Antibody Fv replacements against an SCP2 domain-containing protein

The target is an SCP2 domain-containing protein from Mesangiospermae.

Target sequence: MEGSNLKSAALLEQLHVHLASGAGKELVQMIGFVYHLNISPKKLGFDEEVFVVVDLKKGVVSKGPYEGKPDATFSFTDDDFLAISSGKLNPQMVFIMGKLKIKGSISAAQKSKPSKL

Starting Fv, numbered sequentially along each chain: VH: DVQLQESGPSLVKPSQTLSLTCSVTGDSVTNGDWSWIRKFPGNRLEYMGFVFGFLFIFYNPSLKSRISITRDTSKNQYYLDLNSVTTEDTATYYCANNLLPYWGQGTLVTVSA VL: DIVLTQSPATLSVTPGNSVSLSCRASQSVDNLLHWYQQKSHESPRLLIKYASTRESGIPSRFSGSGSGTDFTLSINSVETEDFGMYFCQQNKEALSTFGGGTKLEIK

Predicted structure:
Amino acid sequence: MEGSNLKSAALLEQLHVHLASGAGKELVQMIGFVYHLNISPKKLGFDEEVFVVVDLKKGVVSKGPYEGKPDATFSFTDDDFLAISSGKLNPQMVFIMGKLKIKGSISAAQKSKPSKL
Amino acid sequence: DVQLQESGPSLVKPSQTLSLTCSVTGDSVTNGDWSWIRKFPGNRLEYMGFVFGFLFIFYNPSLKSRISITRDTSKNQYYLDLNSVTTEDTATYYCANNLLPYWGQGTLVTVSA
Amino acid sequence: DIVLTQSPATLSVTPGNSVSLSCRASQSVDNLLHWYQQKSHESPRLLIKYASTRESGIPSRFSGSGSGTDFTLSINSVETEDFGMYFCQQNKEALSTFGGGTKLEIK
């Protein structure tokens, strides 16, 4: 993510580049959701968050906030995002421990637009 | 209340792709986490991988990029593809939800010429 | 990889007696260690989650203890329905791993 102080900025840039590739375009066609990442640089709940939009309708990663309603919002610290992405922390367990928060229409109500084959 | 059911071939020839389906009822595959686990002869369990939301997909490195886990939200199913199988891939395959104690009943897949 | 070593590999017990099964992790998994039972021709059944929390519907004769690297599943007054395989699982890391299992059999 350009211009951010996040340790995960390189990871976000890699995701952005990947979404522009052939394999990334397949993800866009399969998923078609908009995700909002709220990344706390140091400590969840205490820091100003960095907002990142992962738009799988358009295939872009950009700075937030998203002007519309995202299909889901993920909140975590920068360190936890790196640890999850490297496999050092299991995101399911991080979620249970309250260090990864998920909010959105994908969870309890499931009224988002489904992907098709 | 949540049920998972594996389906697919019981016999696959070496070098082919093993393709399995997990049908989910009582919850949506777009929520939470969805896994594949296999049990070899001799009772060894191996975690194959999971999908958790769109953002987190993990594959066991031992499967050497032979594995793919995908979802179809319209059918409420998720899938395992394991390429280039050998007889060492003979196992009972389970779909499972890791945050909840739900496992499918398992399906035995034999890889044999 | 986090290796889970279960001991003993086989445990023979007379119904009514109590047993303890051990699981050791090669590095700390905090309390993210879970115990499963698998009887012949059945799917694994979660017994204990987060080292010590009994899953709903599991008889109180099952209990778990430990944290970090050393974990114990205890079965108080073993019943005939308890015979089968017992596995521990860690899911602290994305690569979840299982122990090799302990077979609980009638003496």

All structures and binding effects here are computed predictions, not measurements.

1. Predicted binding strength for the heavy-chain S35->T + heavy-chain F56->T + light-chain H34->P mutant is lower than for the starting Fv, which remains the working design. Beforehand, heavy-chain F56 rests on target I84 and P91, heavy-chain S35 grazes target Q92, and light-chain H34 has no stable contact. The mutant cannot be placed reliably on the target. Losing the aromatic ring or straining the backbone with proline could each be responsible.

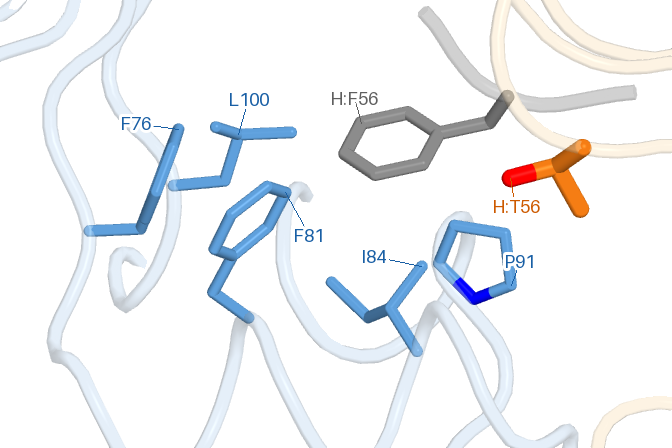
Heavy-chain F56->T near target I84, P91 and L100, with the old side chain in gray, the new one in orange and target residues in blue. Only one of the repeated predictions is pictured each time, with dashes for its possible hydrogen bonds; only those that persist from model to model count as bonds in the text.

2. The binder receives heavy-chain V29->I + light-chain N31->S + light-chain S96->T. The predicted outcome for binding is essentially no change. None of the original residues engages the target steadily, and of the new ones only light-chain T96 brushes target N90. Mild replacements outside the main contacts seem to matter little, and these are not kept.

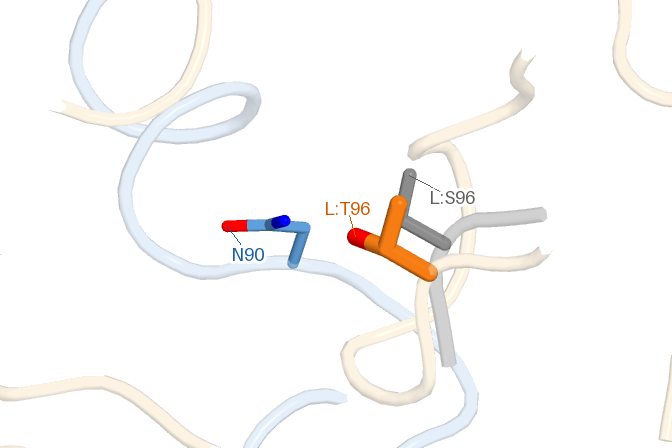
Light-chain S96->T beside target N90.

3. With the working design as the baseline, light-chain N91->E sharply lowers predicted affinity. In CDR-L3, N91 lies against target M93 and makes a backbone hydrogen bond to target N90, whereas the mutant has no dependable binding mode. This single replacement accounts for the loss, perhaps because a negative charge is costly to bury beside methionine. It is dropped.

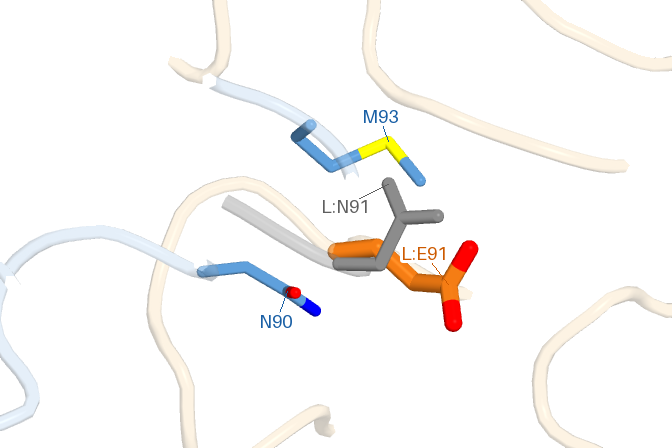
Light-chain N91->E with target N90 and M93.

4. Against the target, the heavy-chain S35->K mutant is predicted to perform worse than the working design. The serine, in CDR-H1, only just reaches target Q92, and with lysine the modelled complex becomes uncertain. There may be too little room at the base of this loop for a long, charged side chain. Serine stays.

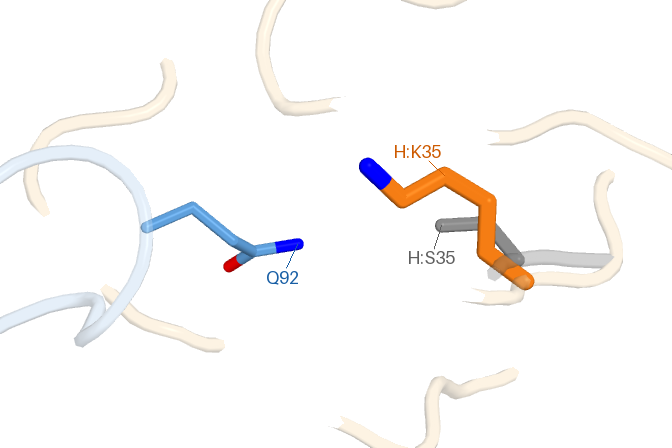
Heavy-chain S35->K near target Q92, with the mutant overlaid on the earlier design's pose.

5. Binding is modelled for heavy-chain F52->Q + heavy-chain L55->P, which hurts it badly. In CDR-H2, F52 sits against target P91, Q92, F95 and I102, while L55 skims target L37. No convincing arrangement emerges for the mutant. Glutamine probably suits this largely nonpolar patch poorly, and proline may distort the loop, but the two effects cannot be separated. Neither replacement is kept.

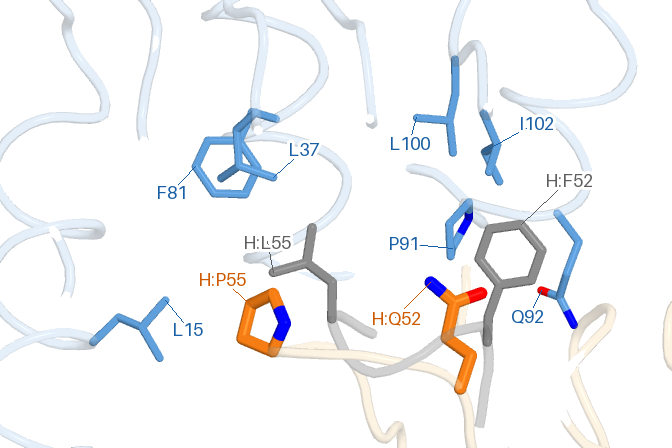
Heavy-chain F52->Q + L55->P, overlaid on the earlier design's pose, near target L37, P91, Q92 and I102.

6. Computed binding strength for the heavy-chain D33->A + heavy-chain G53->M mutant is higher than for the working design. In CDR-H1, alanine keeps the aspartate's packing against target Q92 but gives up its hydrogen bond. In CDR-H2, where glycine has no lasting contact, methionine reaches target F74, I102 and I106. The added hydrophobic burial plausibly outweighs the lost bond. Both replacements enter the working design.

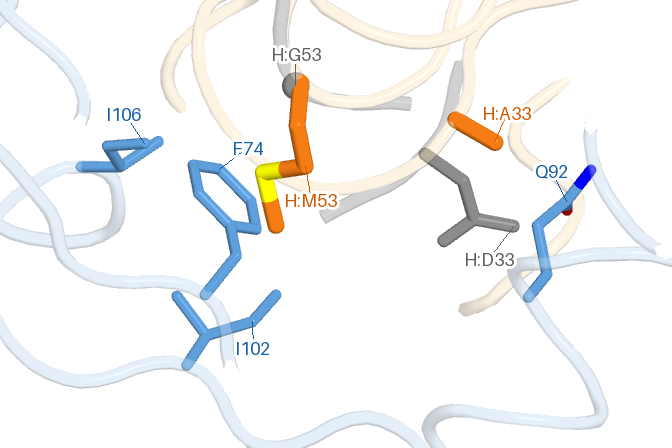
Heavy-chain G53->M + D33->A with target F74, Q92, I102 and I106.

7. The binder is changed by light-chain N91->P + light-chain A94->S. The expected outcome for binding is an improvement, and both are carried forward. These CDR-L3 positions keep their contacts: 91 meets target M93 and makes a backbone hydrogen bond to target N90, and 94 rests on target G87, bonded backbone to backbone. Elsewhere, heavy-chain M53 loses target I106 and heavy-chain F54 loses target I31. The contacts do not explain the gain, though proline may steady the loop.

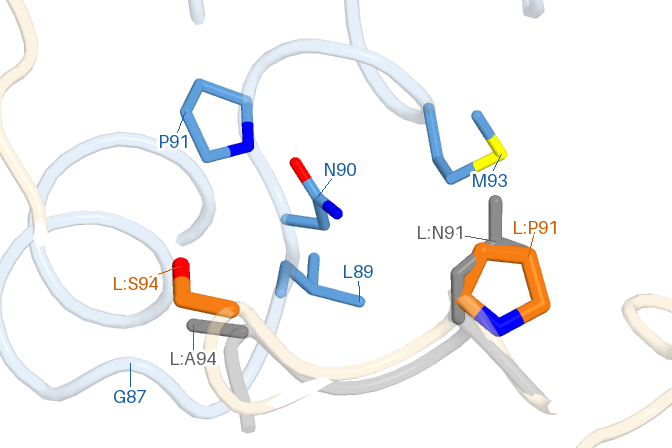
Light-chain A94->S + N91->P alongside target G87, N90 and M93.

8. Relative to the working design, heavy-chain L55->D + heavy-chain P101->D lowers modelled affinity. Heavy-chain L55 by now lies against target Y35 and F74, whereas aspartate hydrogen-bonds to target Q110. Position 101, in CDR-H3, has no steady contact in either form. The Fv shifts, parting heavy-chain F56 from target L100 and heavy-chain L99 from target Q92. A polar bond seems a poor trade for packing against aromatic rings, and the pair is discarded.

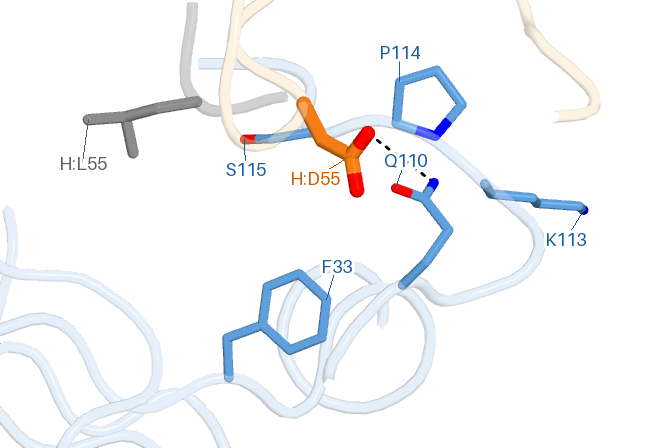
Heavy-chain L55->D near target F33, Q110 and K113, with the old binder overlaid on the new pose.

9. The heavy-chain F52->G + light-chain Y50->F + light-chain E55->R mutant is expected to perform worse than the working design. Glycine gives up the ring's contacts with target P91, Q92 and F95 and merely grazes target A109. In CDR-L2, position 50 goes from brushing target M93 and I96 to resting on M93, while position 55 stays unengaged. The binder moves, and light-chain L32 loses target M93. The missing heavy-chain ring is the likeliest cause, though it is not isolated. None of the three is kept.

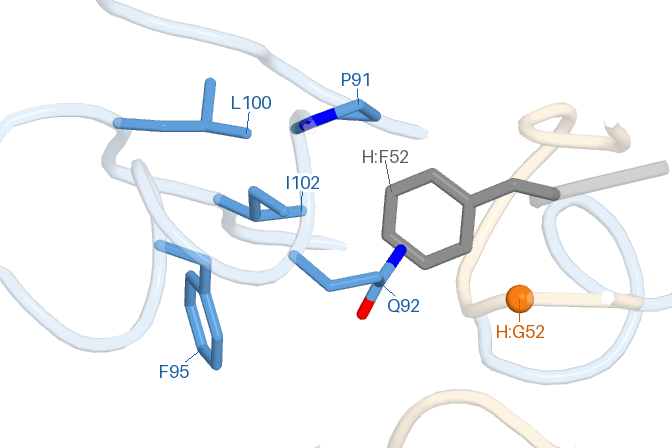
Heavy-chain F52->G with target P91, Q92 and F95.

10. Binding is computed for heavy-chain F50->H + light-chain S94->I, which weakens it greatly. Heavy-chain position 50, in CDR-H2, swaps packing against target P91 for a hydrogen bond to target Q92, and heavy-chain N98 also bonds to that glutamine. Light-chain I94 retains the contacts with target G87 and adds target P91. However, the Fv repositions and heavy-chain F56 loses target P91 and L100. The new hydrogen bonds apparently fail to offset the disturbed packing, so the working design stands.

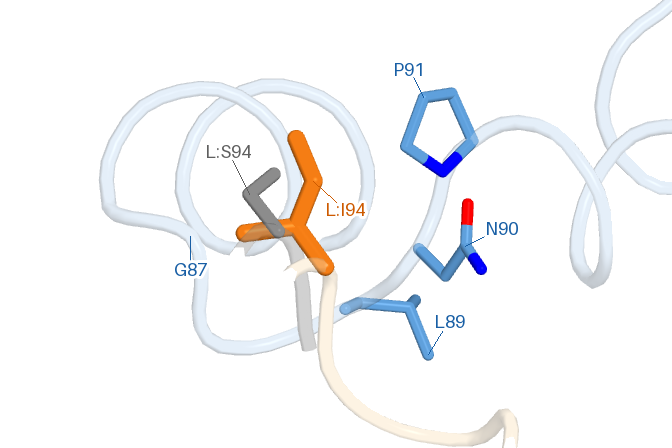
Light-chain S94->I beside target G87, L89, N90 and P91.

11. Predicted binding strength for the heavy-chain G32->N + heavy-chain F52->Y + heavy-chain F56->I mutant is lower than for the working design. Heavy-chain N32 gains a hydrogen bond to target Q92, but Y52 no longer meets target F95. Where heavy-chain F56 spans target F74, I84, P91 and L100, isoleucine reaches only P91. The pose changes and other contacts go, including that of heavy-chain L55 with target F74. Phenylalanine appears to cover this nonpolar surface better at both positions, and the mutant is set aside.

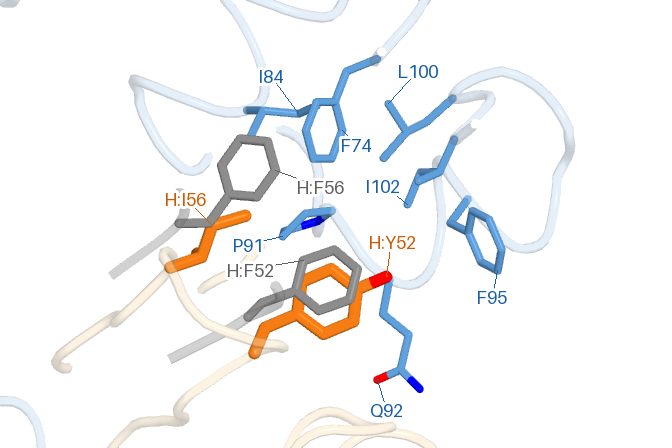
Heavy-chain F52->Y + F56->I among target F74, I84, P91, F95 and L100.

12. The binder takes heavy-chain G32->R + heavy-chain A33->D + heavy-chain L55->F. The computed outcome for binding is an improvement, and all three are kept. Heavy-chain F55 retains the leucine's contacts with target Y35 and F74 and adds target L37 and V54, suggesting that a ring covers these strands more fully. Heavy-chain D33 restores the hydrogen bond to target Q92, and R32 lightly touches target I102, G104 and S105. As the pose adjusts, heavy-chain F52 gains target I102, M53 gains target F74 and N98 bonds to target Q92, while light-chain L32 loses target M93. No single replacement can take the credit.

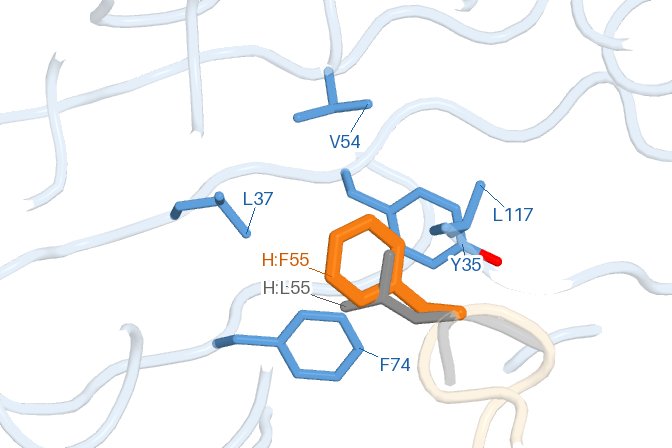
Heavy-chain L55->F with target Y35, L37, V54 and F74.

13. With the working design as the reference, heavy-chain N98->S keeps predicted affinity about at baseline. In CDR-H3, asparagine both hydrogen-bonds to target Q92 and leans against it, while serine keeps only the bond. The extra packing seems to contribute little. The working design retains asparagine.

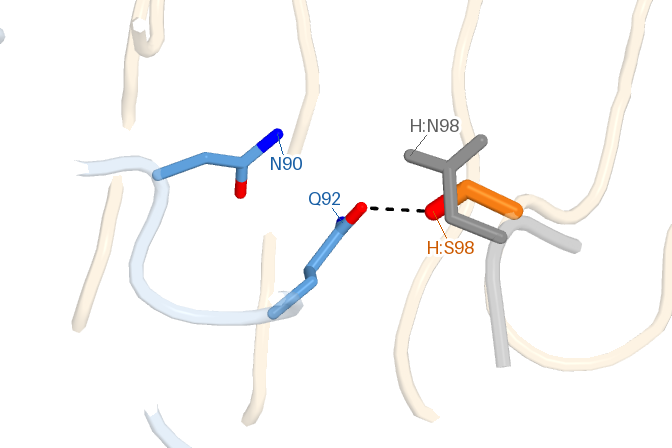
Heavy-chain N98->S near target N90 and Q92.

14. Against the target, the heavy-chain N31->S mutant is predicted to perform better than the working design, and it is adopted. Neither residue at this CDR-H1 position holds a steady contact. Light-chain L32 regains target M93, while the hydrogen bonds from heavy-chain N98 to target Q92 and from light-chain P91 to target N90 disappear. The effect is presumably indirect, as the contacts offer no clear explanation.

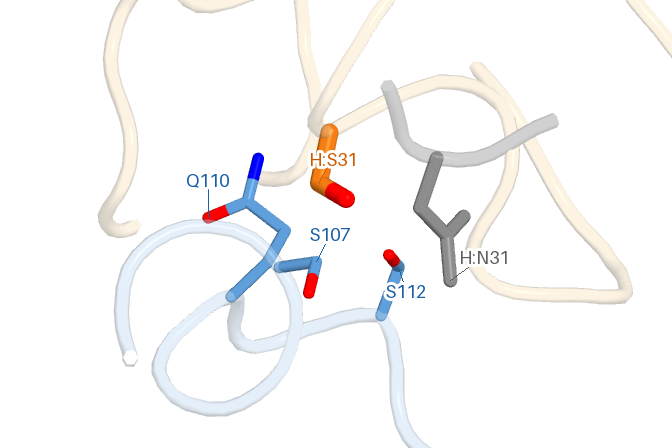
Heavy-chain N31->S with target S107, Q110 and S112.

15. Binding is modelled for heavy-chain G26->Y + heavy-chain M53->K, which hurts it severely. Position 26 has no stable contact before or after. Heavy-chain M53 nestles among target F74, I102 and I106 and makes a backbone hydrogen bond to target Y35, whereas lysine meets target F95 and I102. The pose shifts, heavy-chain F54 changes partners, and heavy-chain F55 loses target Y35 and L37. A charge in this hydrophobic site probably displaces the loop. Both replacements are dropped.

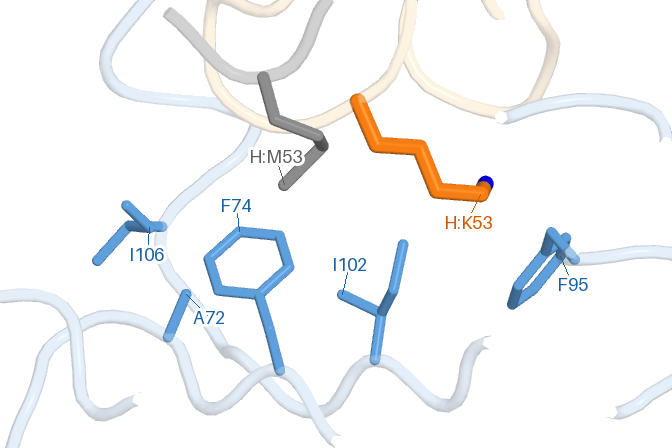
Heavy-chain M53->K among target F74, F95, I102 and I106.

16. Expected binding strength for the heavy-chain F55->Y + light-chain P91->Y mutant is far lower than for the working design. In a shifted pose, heavy-chain Y55 keeps target Y35 and F74 but exchanges target L37 and V54 for A72 and I102. Light-chain Y91 meets target M93 just as proline does. The heavy-chain hydroxyl may be hard to bury, or the bulkier light-chain residue may alter CDR-L3. Neither is carried forward.

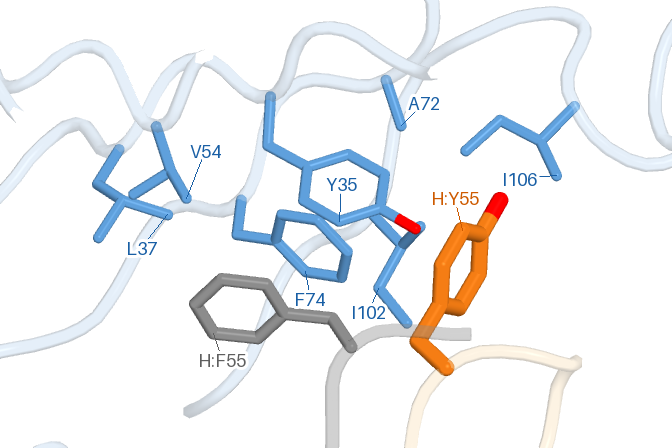
Heavy-chain F55->Y with target Y35, L37, V54, A72, F74 and I102.

17. Compared with the working design, heavy-chain F54->Y + light-chain Y50->S lowers computed affinity. Heavy-chain Y54 keeps the contact with target F33 and the backbone hydrogen bond to target Y35, but loses target I106. Light-chain S50 lacks the tyrosine's contact with target I96. The Fv moves, restoring the bond from light-chain P91 to target N90 but separating light-chain L32 from target M93. Reduced nonpolar contact in both chains is a plausible cause, and the pair is not kept.

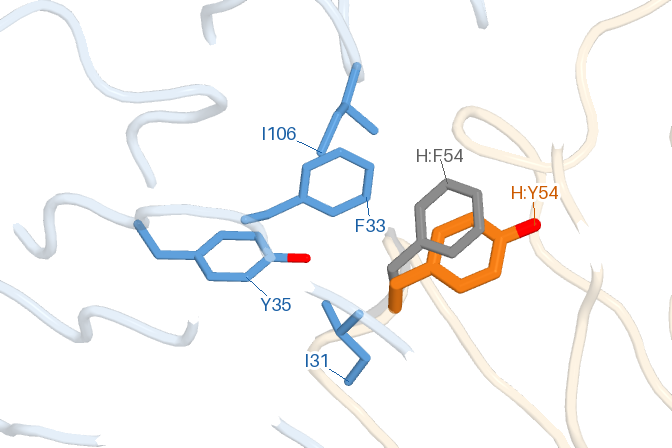
Heavy-chain F54->Y near target I31, F33, Y35 and I106.

The best design overall is mutant 14, predicted to bind far better than the starting Fv, with a confidently modelled interface. It carries heavy-chain N31->S + G32->R + G53->M + L55->F and light-chain N91->P + A94->S.

Final Fv: VH: DVQLQESGPSLVKPSQTLSLTCSVTGDSVTSRDWSWIRKFPGNRLEYMGFVFMFFFIFYNPSLKSRISITRDTSKNQYYLDLNSVTTEDTATYYCANNLLPYWGQGTLVTVSA VL: DIVLTQSPATLSVTPGNSVSLSCRASQSVDNLLHWYQQKSHESPRLLIKYASTRESGIPSRFSGSGSGTDFTLSINSVETEDFGMYFCQQPKESLSTFGGGTKLEIK

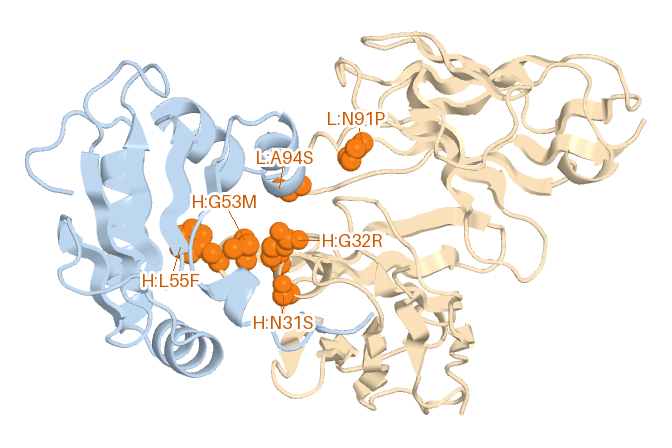
The whole final complex, with the target in pale blue, the binder in pale orange and side chains that differ from the start as orange spheres.

The predictions favor a hydrophobic heavy-chain CDR-H2, with phenylalanine at 50, 52, 54, 55 and 56 and methionine at 53. These cover the target's strand residues Y35, L37, V54, F74 and I102 and its helical residues I84, P91, F95 and I106. Heavy-chain D33, N98 and L99 surround target Q92, though additional hydrogen bonds there bring no consistent predicted gain. On the light chain, the models favor nonpolar or aromatic surfaces at L32, P91 and Y50 against target M93 and I96, and a small residue at 94. The backbone at light-chain 92 and 94 pairs with that of target N90 and G87.

The clearest things to avoid are glutamate at light-chain 91 and lysine at heavy-chain 35, each tested alone. On the less direct evidence of combined replacements, the predictions also disfavor charge at heavy-chain 53 or 55, and smaller or more polar substitutes for the CDR-H2 phenylalanines, even tyrosine.